Side-chain variants of a minibinder against a DUF1934 domain-containing protein

The surface covered by the binder on its target, a DUF1934 domain-containing protein, consisted mainly of β-strands and adjoining loops, with a mixture of aromatic, aliphatic and charged side chains. All structures and outcomes described here came from computational prediction, and none from experiment.

Target sequence: MENIKIKLTSKITQEDQSATFSRTGFGTIEQLDNGFRVNYQEENKNGNVPVKLLIKPKELVMQRGKIEDNDYTMMKFEPGEKKNCRIIAHSKIMDLTSVTNKLDFSGEIGENMQLNVEYDLFSGLYLVGNYAIKIDFYH

Starting binder, 69 residues: MTPSELIKRIRDLYSLLEREGGSERDLRTLIRLFVLIMDLNRGDDDDDDEQRAVQDEYEEVKRRFEESR

Computed backbone of the complex, before any changes:
Amino acid sequence: MENIKIKLTSKITQEDQSATFSRTGFGTIEQLDNGFRVNYQEENKNGNVPVKLLIKPKELVMQRGKIEDNDYTMMKFEPGEKKNCRIIAHSKIMDLTSVTNKLDFSGEIGENMQLNVEYDLFSGLYLVGNYAIKIDFYH
Amino acid sequence: MTPSELIKRIRDLYSLLEREGGSERDLRTLIRLFVLIMDLNRGDDDDDDEQRAVQDEYEEVKRRFEESR
Repeated sequence: MENIKIKLTSKITQEDQSATFSRTGFGTIEQLDNGFRVNYQEENKNGNVPVKLLIKPKELVMQRGKIEDNDYTMMKFEPGEKKNCRIIAHSKIMDLTSVTNKLDFSGEIGENMQLNVEYDLFSGLYLVGNYAIKIDFYH
Repeated sequence: MTPSELIKRIRDLYSLLEREGGSERDLRTLIRLFVLIMDLNRGDDDDDDEQRAVQDEYEEVKRRFEESR
């Protein structure tokens, strides 16, 4: 288990309009038999937000937020698959579907590492948006 | 308005429109705004301008629905 710093950059496209945002954080990375587990605090002007990543060769699970506050998201990504994603906000559950177009992870522990995921997010048949997320991990 | 309050208001209006038969256009707008504000509610300096734009769009949906009742 090693300490790391996080920089997340996201590009969101909705109805032909785009927005880009970035976030920083700090946490730990742990090597697993077939992947990595990351736990980090995303820096936010209203306090830090816990984020958990499970990174495998063909799968990414991202949980953001505080379960005890009943406000969190669970995002799942597998290339070529429709995966259920859940948002719980103010005690209301919203289920969405991710369709992953790209999932790449590079680098080794002790080096800078990078995760890239591109996906479409759907509510039923409605395309909510297209996302391109890059996460840089610095030791 | 705090990002958390805006999120709650968007979700509440979505539930109301779904129950009362709001237009599909307005329902889709609210889903898009909800997802966008959830992403923006991560503490970036540029978020204030983008949050105000989300809030403005939310108010327009709310106004259209209230005028149609």

All mutations were in the binder. Each trial was built on and compared with the best design so far, termed the incumbent.

Trial 1 combined R28->Q in helix 2 with G43->A in the following loop, and came out ahead in the prediction. The starting design could not be placed reliably on the target, whereas the variant rested Q28 on target Y126 and A43 on target F21. Alanine may have stiffened the loop while offering the ring a methyl group, but neither mutation was tested alone. Both were carried forward.

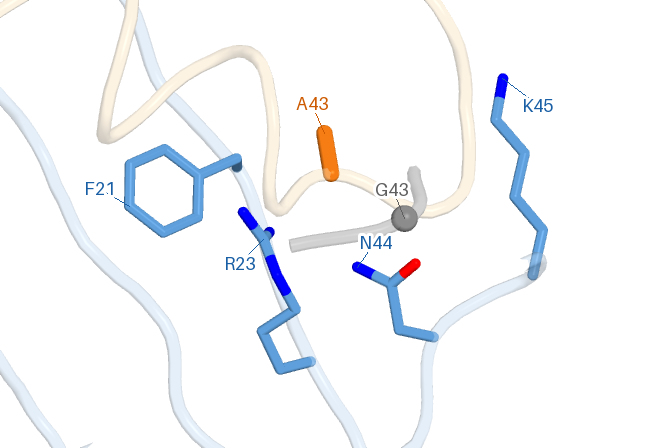
G43->A near target F21, R23, N44 and K45, with the old side chain gray, the new one orange and target residues blue. Each close-up shows one of several predicted models, with close polar atoms joined by dashes; the description keeps to bonds found in a majority of the models.

In trial 2, K8->L in helix 1 and A43->L gave a poorer predicted binder and were dropped. The leucines kept their predecessors' partners, target H90 and F21 respectively, while binder E18 lost its salt bridge to target K92. Leucine may have been too bulky for the loop, although the contacts did not show which mutation was responsible.

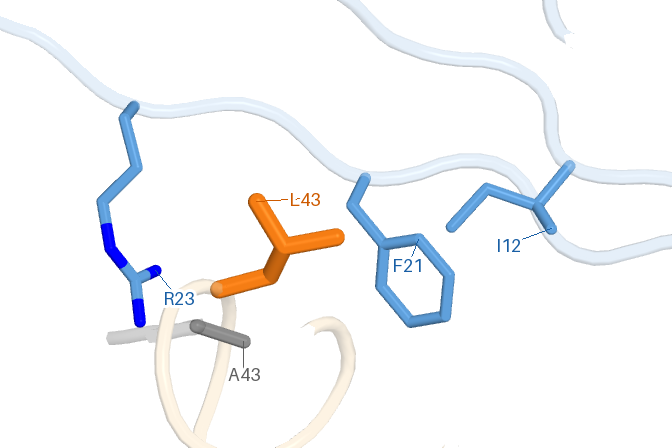
A43->L beside target I12, F21 and R23.

Trial 3 introduced R32->P in helix 2 and D46->Q in the loop, a pair predicted to be harmful. R32 had hydrogen-bonded to target Q14 and formed a salt bridge with target E15; proline merely lay against target V128. Q46 gave up the aspartate's salt bridge to target K45. Either lost charge pair, or proline's tendency to disrupt helices, could have accounted for the result. The incumbent stayed.

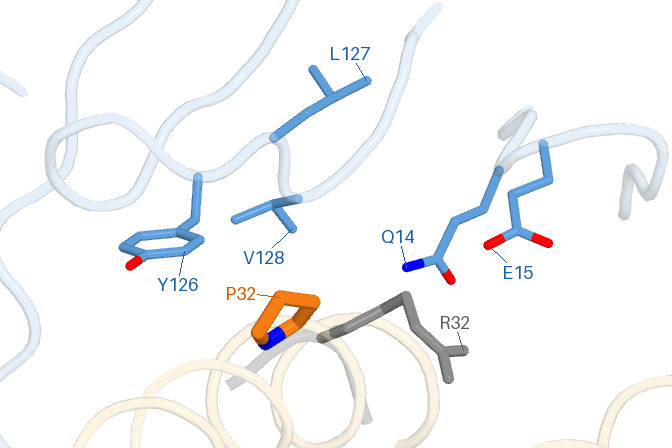
R32->P with target Q14, E15, Y126 and V128.

With T29->I and R32->D, both in helix 2, trial 4 came out far behind in the prediction and was discarded. No dependable binding geometry emerged. T29 had lacked a stable target partner, so the likelier cause was the charge reversal at position 32, which would have set one carboxylate against another at target E15.

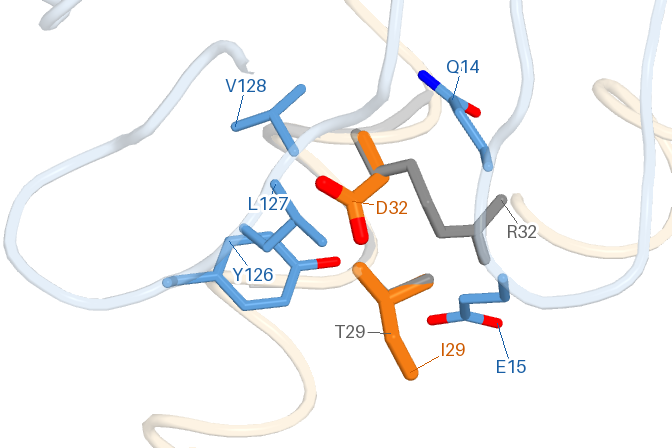
R32->D and T29->I, overlaid on the incumbent near target Q14, E15 and Y126.

Trial 5 tested R42->W at the end of helix 2, which was predicted to be harmless but was not retained. The arginine had formed a salt bridge with target D71 while lying close to the positive target R64. Tryptophan still leaned on R64, so the loss of an attraction may have been balanced by the relief of a repulsion.

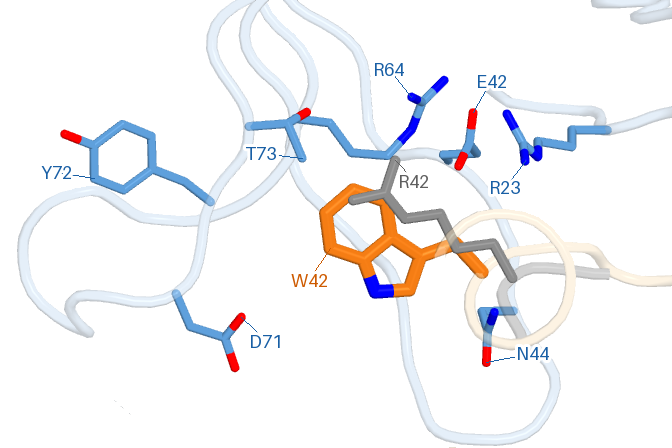
R42->W among target R23, N44, R64 and D71.

Trial 6 paired R32->K with A43->V and yielded a poorer predicted binder, leaving the incumbent in place. The variant's position on the target was uncertain. Lysine preserved the charge but lacked arginine's branched guanidinium group, which may have been needed to engage target Q14 and E15 together. Alternatively, valine may have crowded target F21.

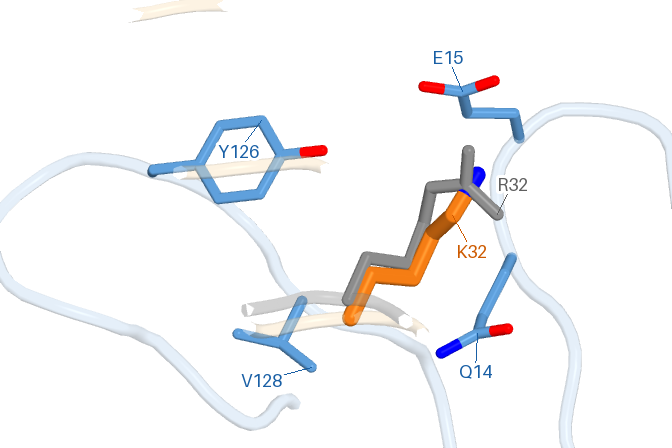
R32->K near target Q14, E15, Y126 and V128.

In trial 7, R11->L in helix 1 came out far ahead in the prediction. Arginine had lain against target H90 and K92 and hydrogen-bonded to the H90 backbone. Leucine surrendered that bond but kept both neighbours and also reached target A89. Nearby, binder Y14 shifted onto target M94 and binder S15 gained a hydrogen bond to target K92. A nonpolar side chain probably suited this site better than a positive charge beside a lysine. This variant became the incumbent.

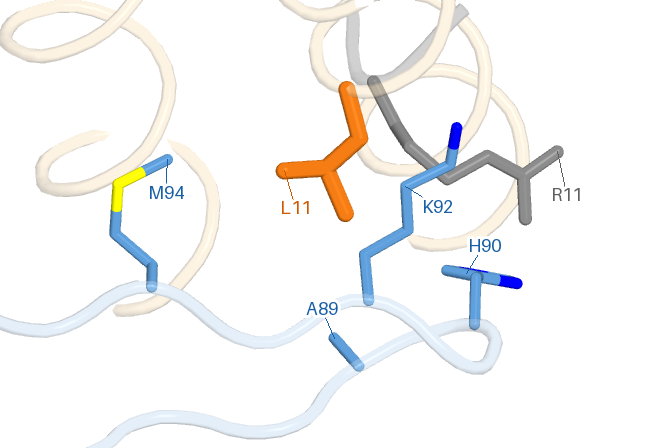
R11->L with target A89, H90, K92 and M94.

Trial 8, with R32->L and R42->Y, produced a much poorer predicted binder that was set aside. The complex could no longer be modelled with confidence. Leucine could not reproduce arginine's salt bridge with target E15, and position 42 had already accepted an aromatic ring, so suspicion fell mainly on position 32.

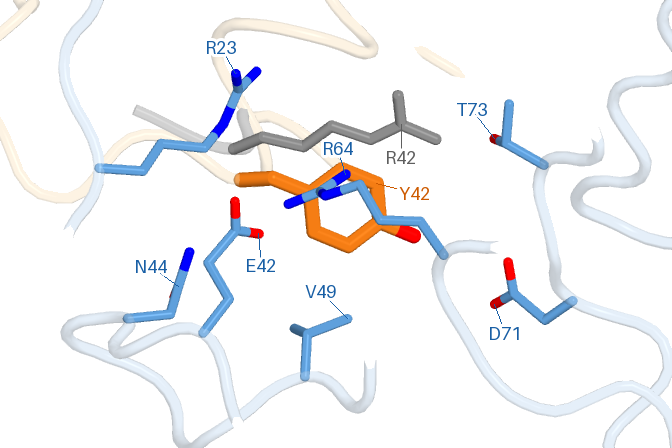
R42->Y near target R23, N44, R64 and T73.

Trial 9 joined R42->F to the loop mutation D44->Q and came out about level in the prediction. Phenylalanine exchanged arginine's hydrogen bond to target T73, and its proximity to like charges, for packing against target V49 and R64. Q44 preserved the backbone-to-backbone hydrogen bond with target S22 and added a hydrogen bond to target T24. These exchanges apparently offered no net advantage, and neither mutation was kept.

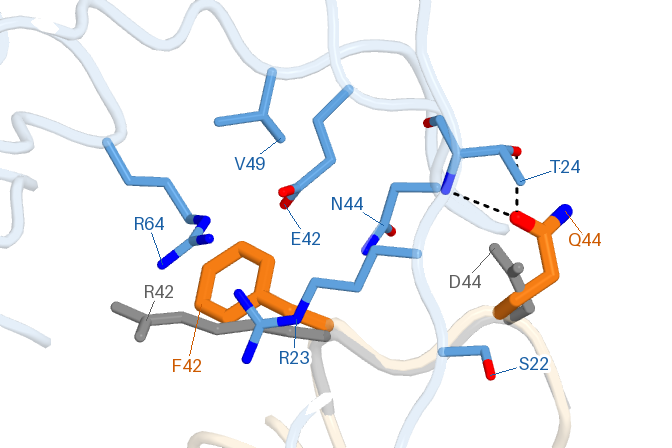
R42->F and D44->Q with target S22, T24, V49 and R64.

In trial 10, the loop mutation D47->H was predicted to be harmless, and the incumbent remained. Aspartate had made no lasting contact, and histidine only grazed target T20 and F21. Binder L36 and L40 meanwhile lost contact with target F21, perhaps offsetting any benefit.

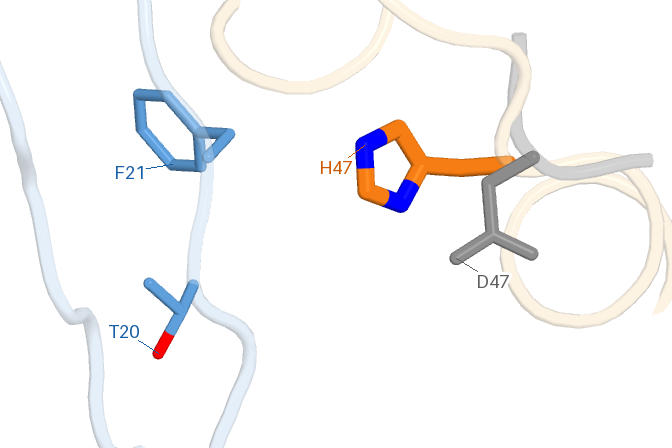
D47->H beside target T20 and F21.

Trial 11 combined D47->H with L40->V in helix 2, and the pair was predicted to be helpful. Valine maintained leucine's contact with target F21, and H47 now settled against the same ring. Binder D44 gained a hydrogen bond to target S22, and binder E50 in helix 3 reached target A19. Because histidine alone had made little difference, the gain seemed to require the shorter valine, possibly to leave room for the loop. Both mutations entered the incumbent.

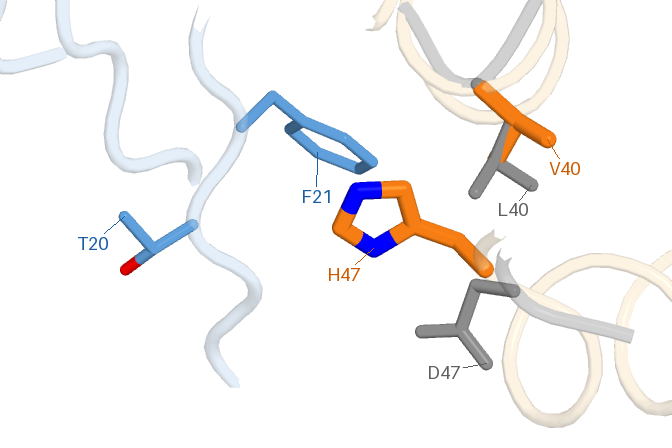
L40->V and D47->H beside target T20 and F21.

Trial 12 made D12->G in helix 1, which left predicted binding essentially unchanged and was not adopted. The aspartate's salt bridge to target K92 disappeared, as did that between binder D39 and target R23. Neither appeared essential, perhaps because water competes effectively for such charges.

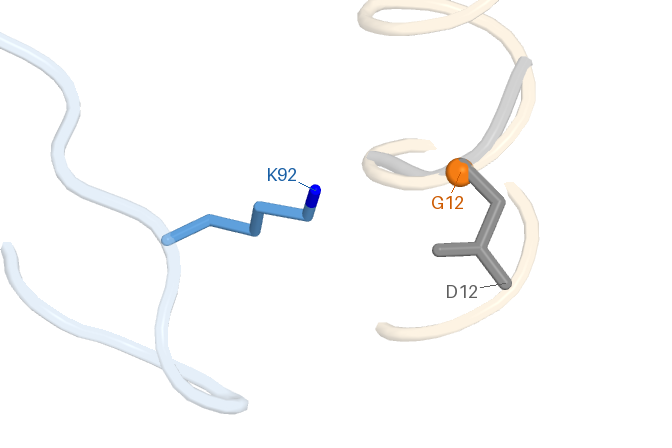
D12->G next to target K92.

For trial 13, I31->Q in helix 2 was predicted to be harmless, without displacing the incumbent. Isoleucine had touched target M94, S123 and V128. Glutamine retained M94 and hydrogen-bonded to S123, while binder V35 lost contact with target L121 and Y131. The new polar bond may have compensated for the reduced packing.

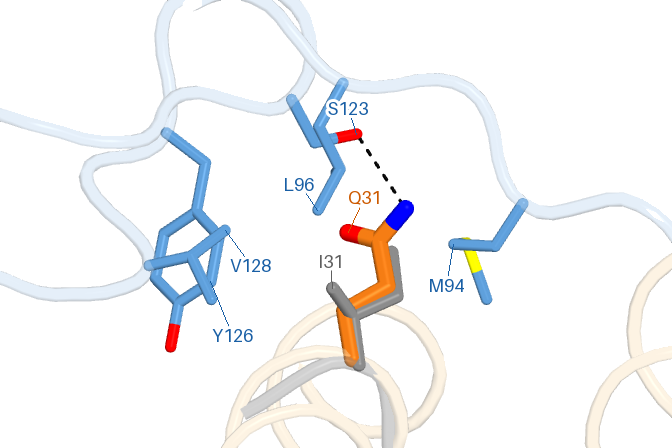
I31->Q among target M94, S123 and V128.

Trial 14 reversed a charge with R42->E and finished roughly even in the prediction. Where arginine had faced the like charges of target R23 and R64, glutamate formed salt bridges with both. Target K45 gained hydrogen bonds to the binder backbone but lost its salt bridge to binder D46. The contacts did not clearly explain why better charge matching brought no benefit, and R42 stayed.

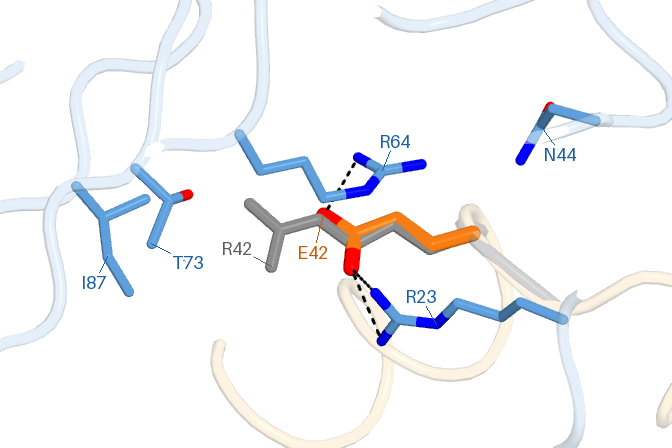
R42->E with target R23, N44, R64 and T73.

In trial 15, Q51->N in helix 3 gave neither a better nor a poorer predicted binder and was not kept. Neither amide engaged the target consistently. Hydrogen bonding between binder S4 and target H90 was lost, at no evident cost.

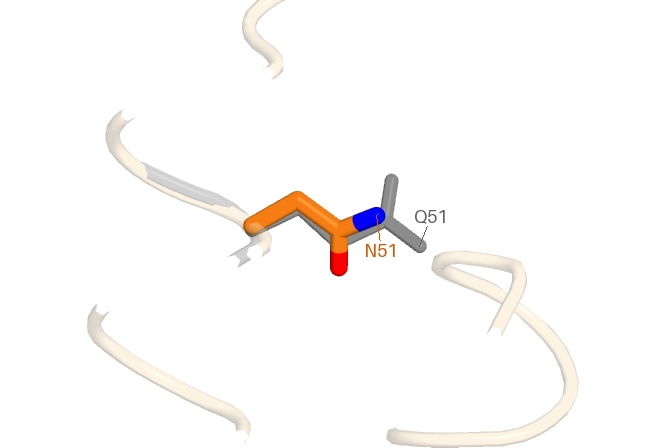
Q51->N, with no target residue near enough to be drawn.

Trial 16 placed D44->Y in the loop and was predicted to be harmless, so the incumbent stood. Tyrosine lost the aspartate's side-chain hydrogen bond to target S22 and lay against target E43 instead. The backbone-to-backbone bond with S22 survived, as it had with glutamine, suggesting that the side chain mattered little here.

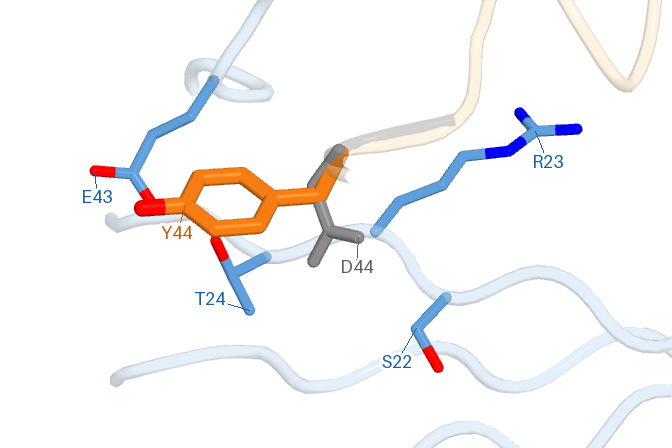
D44->Y near target S22, R23, T24 and E43.

The best design overall came from trial 11. It carried R11->L, R28->Q, L40->V, G43->A and D47->H, had a confidently modelled interface, and was a far better predicted binder than the start.

Final binder: MTPSELIKRILDLYSLLEREGGSERDLQTLIRLFVLIMDVNRADDDHDDEQRAVQDEYEEVKRRFEESR

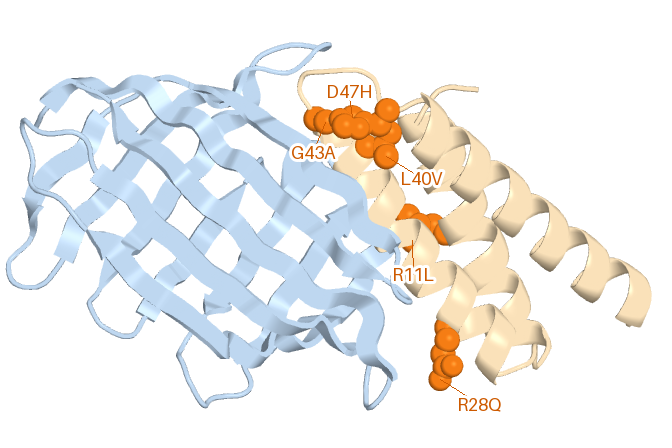
The final complex, with the target pale blue, the binder pale orange and side chains that differ from the start as orange spheres.

The predictions favoured a binder that covered two largely nonpolar areas of the target. At target A89 and M94, this meant leucine rather than arginine at binder position 11, the clearest single gain, alongside binder Y14, F34 and M38. Around target F21, they favoured compact side chains, binder V40 and A43, accompanied by L36 and H47. Binder Q28 and V35 extended the interface over target Y126 and Y131, although their individual contributions were not isolated.

The predictions also favoured arginine at binder position 32, facing target Q14 and E15. Every variant that replaced it fell behind, as did both with a residue larger than alanine at position 43, making these mutations ones to avoid, with the caveat that each came with a second change. Binder positions 12, 31, 42, 44 and 51 tolerated substitution, and additional salt bridges or hydrogen bonds there did not by themselves improve predicted binding.